An antibody Fv against a CENP-V/GFA domain-containing protein from Mucorales

The binder covered a target loop bearing proline and glutamine, the strands on either side, one acidic and the other presenting a lysine, and a neighbouring patch with another lysine. All structures and effects on binding described here were computed, not measured.

Target sequence: MSSTTPLKGSCLCGNVKLTLKGNPVKVMTCYCVHCQKSGSAPYQTNAIFPTDQIEIDDPQGFIKMYSVPKEEVNSGFEKQKYFCSNCGCPLFNRPMKHQGTKTVVKTGILDAPAGSGIPGSDVLKPAVEIFTKDRASYVAPIEGCAQFEKAA

Starting Fv: VH: QVQLVQSGAEVKKPGSSVKVSCKASGGTFSEGALSWVRQAPGQGLEYLGYINFNTFITRYNQKFKGRVTITADKSTSTAYMELSSLRSEDTAVYYCARVNLEERDGNAFAYWGQGTMVTVSS VL: DVVMTQSPLSLPVTLGQPASISCRSSQSVVHINGINALYWFQQRPGQSPRRLIYKASNRSSGVPDRFSGSGSGTDFTLKISRVEAEDVGVYYCMQFQDMPITFGQGTKLEIK

Co-folded model of the target and the binder:
């Protein structure tokens, strides 16, 4: 659903906050091993935003970056993974394929919009599932999503 | 003991820029944030922005709208604040302030530099 | 921007007597994790600010126990149980909940 109101996100401890302006370029659920390891979960749902549409409130400096070297990334480019060092919450990635101009936000960090009655994880719904070859047998495909065994 | 040592006082003309440094002594600052705050003579405290030393991510008070730039050099444990297009109302003492990395959940603004007087005379 | 309003702005106090400073925010300064993002600073004449209280009620290391902070949400108080000569200066509250970080106007404490 498109919205003119900025979306809000935060880490588990609340010390890191994000404001997402405009609409995402794409929202997708990824089953690749890196997403599984990074979230300690069967998948992660990602929303791609232009980096200049994201404001970050981290005045205590809790965000840290872990670099996945290009040799370990399917795209062949370094992927920078950002997380809160106070609570461990994964926040977003910056794949260097786009030289940092795109930021891939983990939709699990989105806050529930005030008065909406929906959880934050329901704010941006995926249209695509990628790396479905790595989907756990107990996880069903999302109805209405395009399915890709590898990258879309 | 960690101390923040700032560069010396500056006298500047309107329209010019100033760059103030803040160096940590007695430690390294590879993580956490450093913030800049100013105080005009006889007035209160005003926040400028921060830099995260790990990621170099910054955010500025929009009041300064493109005139403030905050940078850091990990190798020297030094942060910098540059204010451009100076006006007489930018005359103030400029402070850096930093986290105490040993304090969980309440570590902000635990350490302050001595202040740097910037005078903009017309 | 979150507006921080201190009262009083000028506080003359007799040595040994208590002092109380109020700070009110224009909106809640409570983090989603339940923490009050409210801080108190002391600035003695000619010196840099010094953090006294973090998270509304926790004293910073080296701050005498005559200083205490209380309150939640939008209403906060700094108390000095017995004012000493070294307490002269300006006191600021600060919210750390929303960018930009904002300070109260300051309360000038003087010995009368």
């Amino acid at each position: 659903m498109s919205s003119t109101t900025p979306l809000k996100g935060s880490c588990l401890c609340g010390n890191v906050k994000l404001t997402l302006k405009g609409n995402p370029v794409k929202v997708m659920t990824c089953y690749c091993v890196h997403c599984q390891k990074s979230g300690s979960a069967p998948y992660q749902t990602n929303a791609i935003f232009p980096t200049d549409q994201i404001e970050i409130d981290d005045p205590q400096g809790f965000i840290k970056m872990y670099s996945v070297p290009k040799e370990e990334v399917n795209s062949g480019f370094e992927k920078q993974k950002y997380f809160c060092s106070n609570c461990g919450c994964p926040l977003f990635n910056r794949p260097m394929k786009h030289q940092g101009t795109k930021t891939v936000v983990k939709t699990g960090i989105l806050d529930a919009p005030a008065g909406s009655g929906i959880p934050g994880s329901d704010v941006l719904k995926p249209a695509v599932e990628i790396f479905t070859k790595d989907r756990a047998s107990y996880v069903a495909p999302i109805e209405g999503c395009a399915q890709f065994e590898k990258a879309a | 003991q960690v101390q923040l040592v700032q560069s010396g006082a500056e006298v500047k003309k309107p329209g010019s820029s100033v760059k103030v440094s803040c160096k940590a002594s007695g430690g390294t600052f590879s993580e956490g944030a450093l913030s800049w705050v100013r105080q005009a003579p006889g007035q209160g405290l005003e926040y400028l922005g921060y830099i995260n030393f790990n990621t170099f991510i910054t955010r500025y008070n929009q009041k300064f709208k493109g005139r403030v730039t905050i940078t850091a050099d990990k190798s020297t444990s030094t942060a910098y604040m540059e204010l451009s297009s100076l006006r007489s109302e930018d005359t103030a003492v400029y402070y850096c302030a930093r986290v105490n990395l040993e304090e969980r959940d309440g570590n902000a603004f635990a350490y302050w530099g001595q202040g740097t007087m910037v005078t903009v005379s017309s | 921007d979150v507006v921080m309003t201190q009262s009083p702005l000028s506080l003359p106090v007799t040595l040994g007597q208590p002092a109380s400073i109020s700070c009110r925010s224009s909106q809640s300064v409570v983090h989603i994790n339940g923490i009050n993002a409210l801080y108190w600073f002391q600035q003695r004449p000619g010196q840099s600010p010094r953090r006294l209280i973090y998270k509304a009620s926790n004293r910073s290391s080296g701050v005498p126990d005559r200083f205490s902070g209380s309150g939640s949400g939008t209403d906060f108080t700094l108390k000095i149980s017995r004012v000493e000569a070294e307490d002269v200066g300006v006191y600021y509250c600060m919210q750390f909940q929303d960018m930009p970080i904002t300070f109260g106007q300051g309360t000038k404490l003087e010995i009368k």

Numbering is sequential along each chain, not by an antibody scheme. At the start, heavy-chain CDR-H2 lay along the target from E55 to M65, both chains met target P59 and Q60, and the light chain reached target C13 and K17. Each mutant was made from, and compared with, the best design so far, called the working design.

Mutant 1. Heavy-chain G32N/R59H was combined with light-chain D98Y. The arginine had formed salt bridges with target E55 and D57, the glycine had grazed target Q60 and G61, and the aspartate had brushed target K17. For this mutant, predicted binding was far lower. No reliable complex emerged. A shorter, mostly neutral histidine probably could not sustain the salt bridges, although any of the substitutions could have contributed.

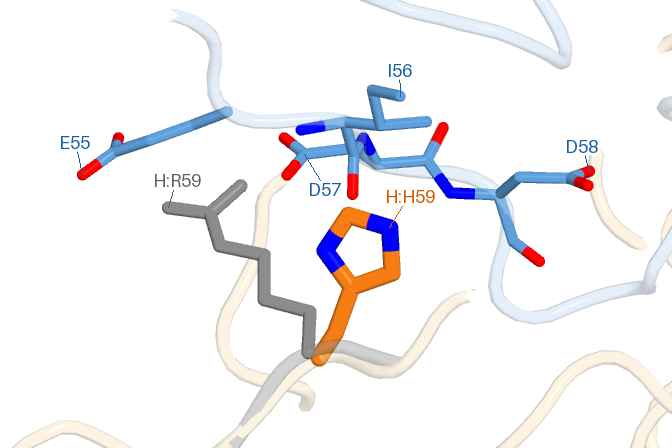
Heavy-chain R59H is overlaid on the earlier pose, with the old side chain gray, the new one orange and target E55, I56, D57 and D58 blue. Each close-up shows one of several predicted models, with close polar atoms joined by dashes; the text counts only contacts that most of the models share.

Mutant 2. Heavy-chain N107R replaced a CDR-H3 asparagine in faint contact with target Q60 and F62. Binding was expected to increase, and this became the working design. The arginine hydrogen-bonded to the backbone of target Q60 and G61, bonded to Q60 through its own backbone, and rested against Q60 and F62. Heavy-chain I57 also gained contact with target Y82. Arginine's reach and hydrogen-bond donors likely suited the loop's carbonyls.

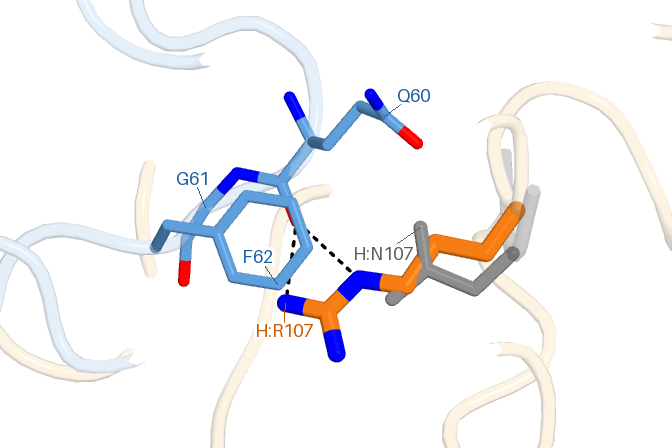
Heavy-chain N107R is shown with target Q60, G61 and F62.

Mutant 3. Light-chain D98W replaced the CDR-L3 aspartate beside target K17. The change left predicted affinity about the same and was not kept. The tryptophan found no lasting contact, suggesting that its ring had nothing to lie against. Heavy-chain A33 lost its backbone hydrogen bond with target Q60.

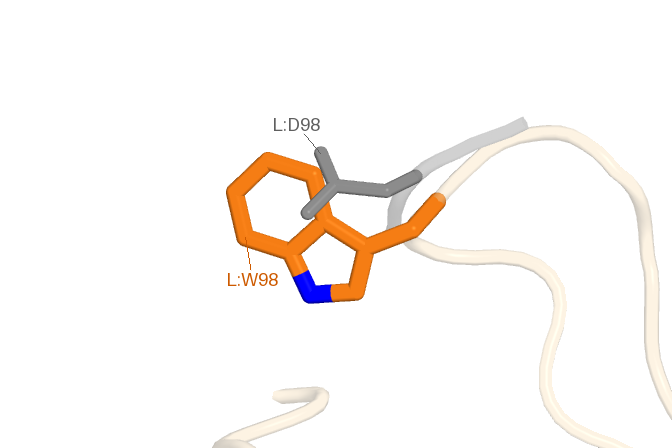
Light-chain D98W is shown with no target residue near enough to draw.

Mutant 4. Heavy-chain G32D/N52T/D105T altered the glycine beside the target loop, an asparagine hydrogen-bonded to target D58 and the I63 backbone, and an aspartate bonded to target N15 and N86. Computed binding was much lower. The Fv could not be placed with confidence. The threonines may have been too short to preserve those bonds, but their effects were not separated from the loss of glycine.

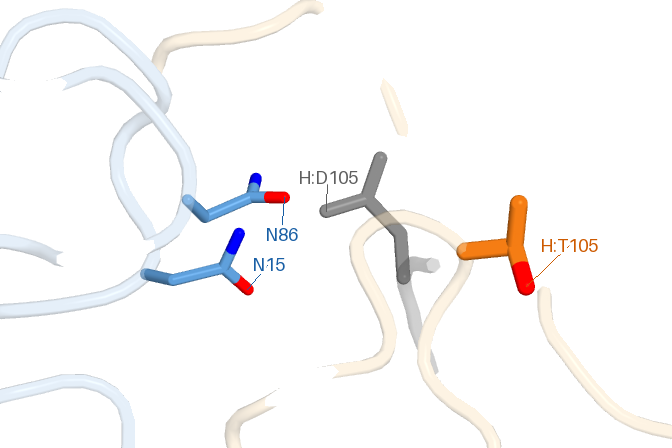
Heavy-chain D105T is overlaid on the earlier pose beside target N15 and N86.

Mutant 5. Heavy-chain E31G/Y50W accompanied light-chain Y39H. The glutamate had paired with target K64, and the light-chain tyrosine had skimmed target Q60. Heavy-chain Y50 had lain against target D58 and P59, hydrogen-bonding to the I56 and D58 backbone. Binding was expected to fall sharply. No dependable pose remained, plausibly because glycine could form no salt bridge and tryptophan lacked tyrosine's hydroxyl.

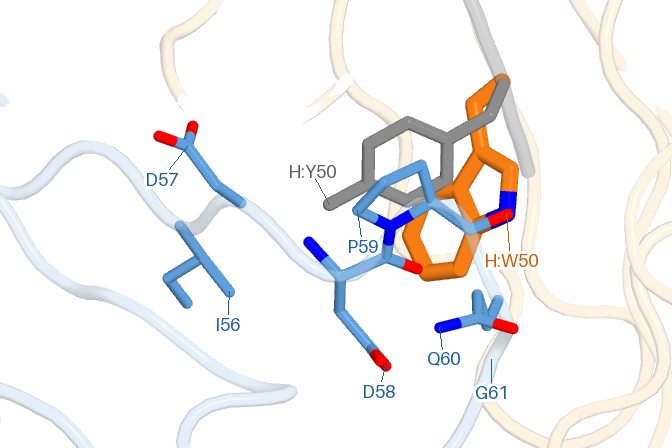
Heavy-chain Y50W is overlaid on the earlier pose beside target I56 through G61.

Mutant 6. Heavy-chain G32I/A33G/V99I changed residues around target Q60. The glycine had grazed it, the alanine and valine had pressed against it, and the alanine had also bonded to it backbone to backbone. These substitutions greatly decreased predicted affinity. The pose was uncertain, but added branched bulk may have crowded the target loop.

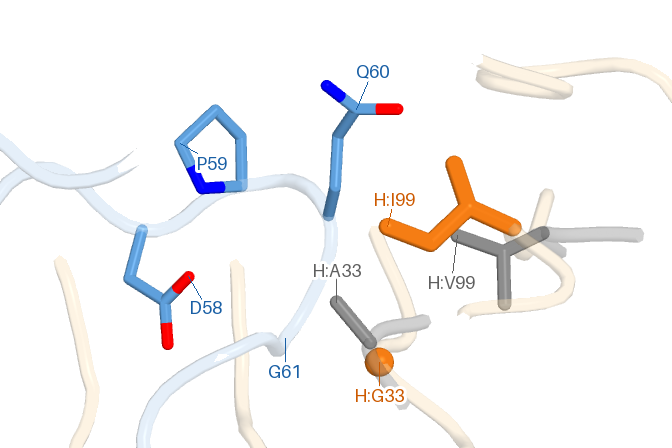
Heavy-chain A33G/V99I is overlaid on the earlier pose beside target D58 through G61.

Mutant 7. Heavy-chain G32Y/T55I/R59Y replaced the same glycine, a threonine nestled against target I63, K64 and Y82, and the arginine paired with target E55 and D57. Modelled binding was far weaker. No trustworthy contacts could be assigned. Loss of the positive charge and crowding at the glycine site were both possible causes.

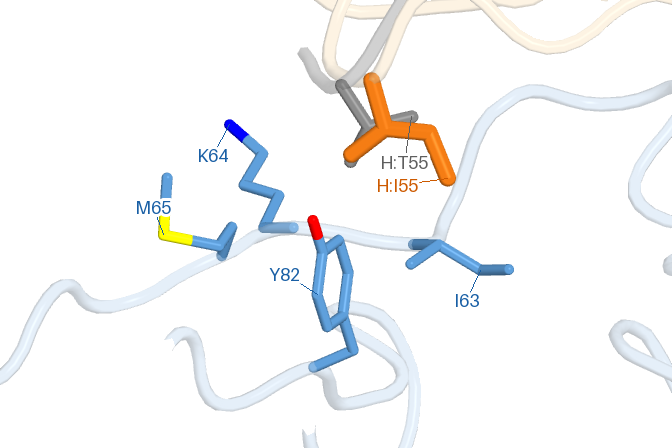
Heavy-chain T55I is shown with target I63, K64, M65 and Y82.

Mutant 8. Heavy-chain G32H/N54W put rings in place of that glycine and an asparagine lying against target K64. Binding was expected to drop steeply. The complex had no convincing arrangement. Every mutant replacing heavy-chain G32 had fared similarly, suggesting a need for its small size or backbone freedom, although it was never changed alone.

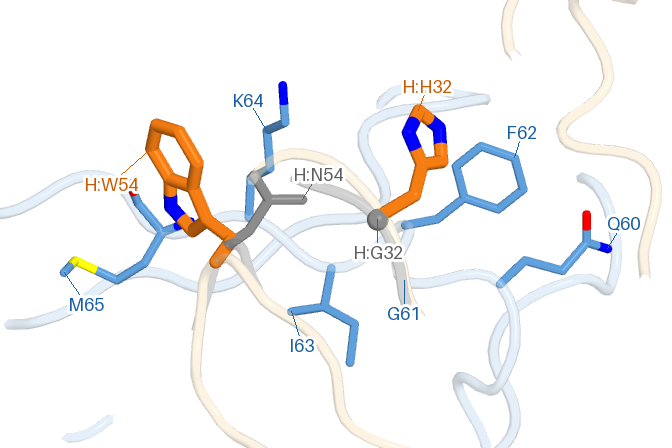
Heavy-chain G32H/N54W is shown with target Q60 through M65.

Mutant 9. Heavy-chain F53L/A108L replaced a CDR-H2 phenylalanine without persistent target contact and a CDR-H3 alanine that just reached target Q60. The pair increased predicted affinity and joined the working design. Heavy-chain L108 settled against Q60, while heavy-chain L53 stayed unengaged. Hydrogen bonds from heavy-chain D105 to target N86 and heavy-chain G106 to target Q60 disappeared, as did contact between light-chain I101 and target P59. Fuller packing around the glutamine may have outweighed these losses, though neither leucine was tested separately.

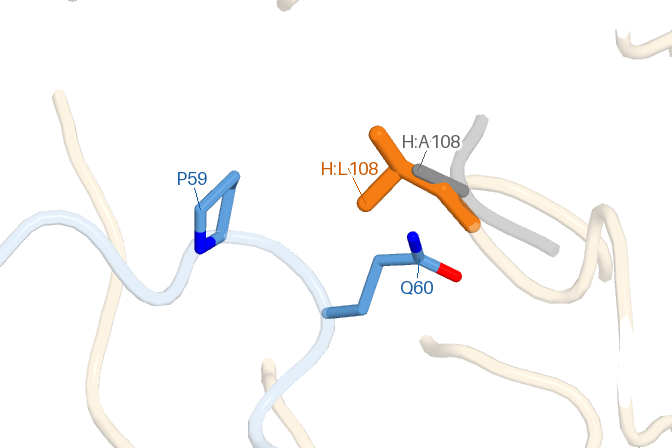
Heavy-chain A108L is shown with target P59 and Q60.

Mutant 10. Light-chain Q97E put a negative charge on a CDR-L3 residue whose backbone had hydrogen-bonded to target K17. For this substitution, predicted binding was far lower. No reliable pose was obtained, and the earlier contacts did not explain the result, since glutamate would ordinarily complement lysine.

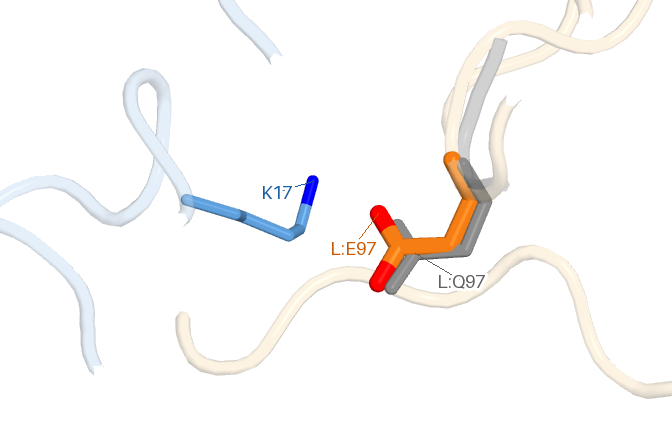
Light-chain Q97E is overlaid on the earlier pose beside target K17.

Mutant 11. Heavy-chain E31T/V99T/E102S replaced the glutamate paired with target K64, the valine against target Q60, and a glutamate with no regular target partner. Binding was expected to decrease. Each threonine touched its predecessor's partner, and heavy-chain L108 gained contact with target P59, but the salt bridge was gone. Target Q60 also lost its backbone bond with heavy-chain A33 and its packing against heavy-chain R107. The missing charge and a looser hold on the loop probably shared the cost.

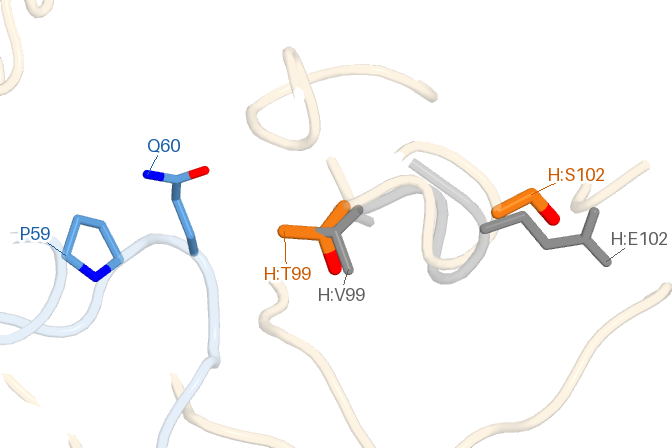
Heavy-chain V99T/E102S is shown with target P59 and Q60.

Mutant 12. Light-chain I35D replaced a CDR-L1 isoleucine that had no sustained target contact. The change scarcely altered predicted affinity, and the working design stood. The aspartate was likewise unengaged. Heavy-chain R104 gained a hydrogen bond to target N86, perhaps offsetting those lost from heavy-chain R107 to target G61 and from light-chain N33 to target C13.

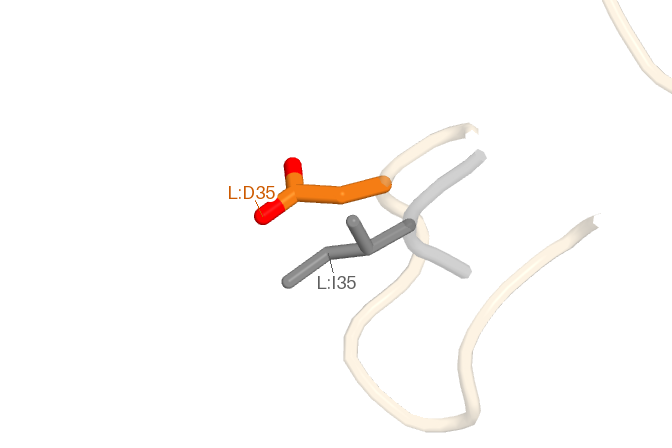
Light-chain I35D is shown with no target residue within drawing range.

Mutant 13. Heavy-chain A33L was combined with light-chain H31L/F96H. The alanine had held target Q60 by packing and a backbone bond, the histidine had touched and bonded to target G14, and the phenylalanine had grazed target P59 and Q60. Computed binding was much lower. Heavy-chain L33 contacted target P59 through G61 without the backbone bond, light-chain L31 only brushed target N15 and Q60, and light-chain H96 lay against Q60. Heavy-chain Y50, V99 and R107 lost interactions with the loop, and light-chain D98 came near the like-charged target D57. Bulk at heavy-chain position 33 may have displaced the loop, though its effect was not isolated.

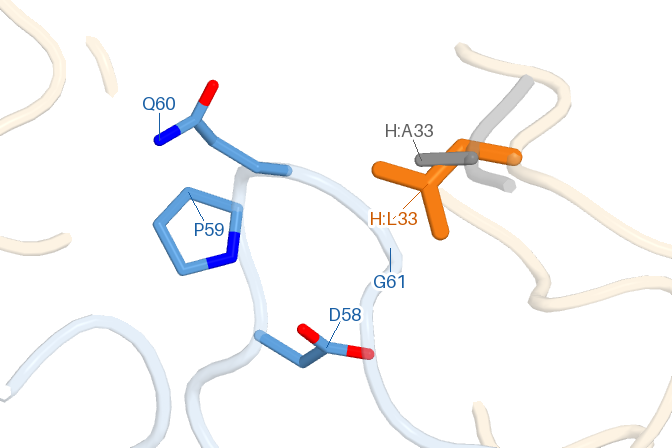
Heavy-chain A33L is shown with target D58 through G61.

Mutant 14. Light-chain I35D/S60A/Q97E changed residues in CDR-L1 and CDR-L2 that lacked stable target contacts, together with the glutamine whose backbone bonded to target K17. Binding was expected to increase, and all three entered the working design. Light-chain E97 kept that bond and added a salt bridge to K17. Light-chain H31 bonded to the target C13 backbone in place of light-chain N33, and target Q60 gained packing from light-chain F96 while losing it from heavy-chain R107. The salt bridge may have helped here, but Q97E alone had fared far worse and I35D alone had been neutral. The benefit apparently depended on the combination or on S60A, in a way the contacts did not explain.

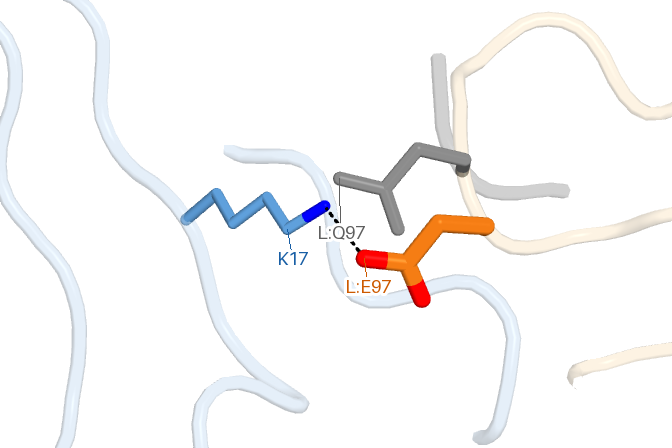
Light-chain Q97E is shown with target K17.

Mutant 15. Heavy-chain A33Y/N52D/R59I replaced the alanine bonded to target Q60, the asparagine bonded to target D58 and I63, and the arginine bridging target E55 and D57. These substitutions greatly decreased predicted affinity. No credible pose resulted. Tyrosine may have crowded the loop, aspartate may have repelled target D58, and isoleucine offered the acidic strand no countercharge.

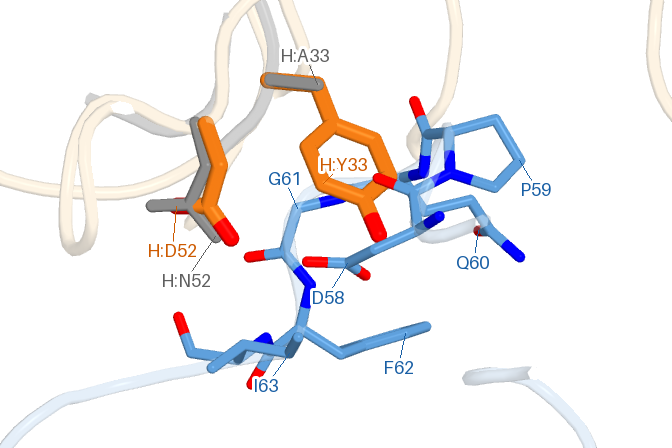
Heavy-chain A33Y/N52D is overlaid on the earlier pose beside target D58 through I63.

The best design overall was mutant 14, carrying heavy-chain F53L/N107R/A108L and light-chain I35D/S60A/Q97E. It was predicted to bind far better than the start, with a confidently modelled interface.

Final Fv: VH: QVQLVQSGAEVKKPGSSVKVSCKASGGTFSEGALSWVRQAPGQGLEYLGYINLNTFITRYNQKFKGRVTITADKSTSTAYMELSSLRSEDTAVYYCARVNLEERDGRLFAYWGQGTMVTVSS VL: DVVMTQSPLSLPVTLGQPASISCRSSQSVVHINGDNALYWFQQRPGQSPRRLIYKASNRASGVPDRFSGSGSGTDFTLKISRVEAEDVGVYYCMQFEDMPITFGQGTKLEIK

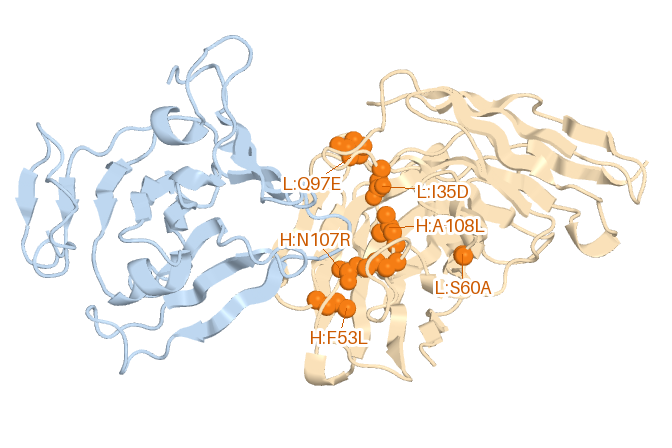
The whole final complex is shown with the target pale blue, the binder pale orange and side chains that differ from the start as orange spheres.

The predictions favored a binder fitted closely around target P59 through F62. That meant small residues at heavy-chain positions 32 and 33, aliphatic side chains at heavy-chain 99 and 108, and arginine at heavy-chain 107 to reach the loop backbone, the only gain traced to a single substitution. Light-chain F96 and M99 added nonpolar contact.

On the flanks, the favored design matched charges: heavy-chain R59 with target E55 and D57, heavy-chain E31 with target K64, and light-chain E97 with target K17, the last only alongside its companion substitutions. Heavy-chain Y50, N52 and N54 and light-chain H31 supplied hydrogen bonds to the target backbone, while heavy-chain T55 and I57 lay against target Y82. The predictions disfavored enlarging heavy-chain G32 or A33 and removing the salt bridges or backbone-binding side chains, although those cautions came from mutants with several substitutions at once.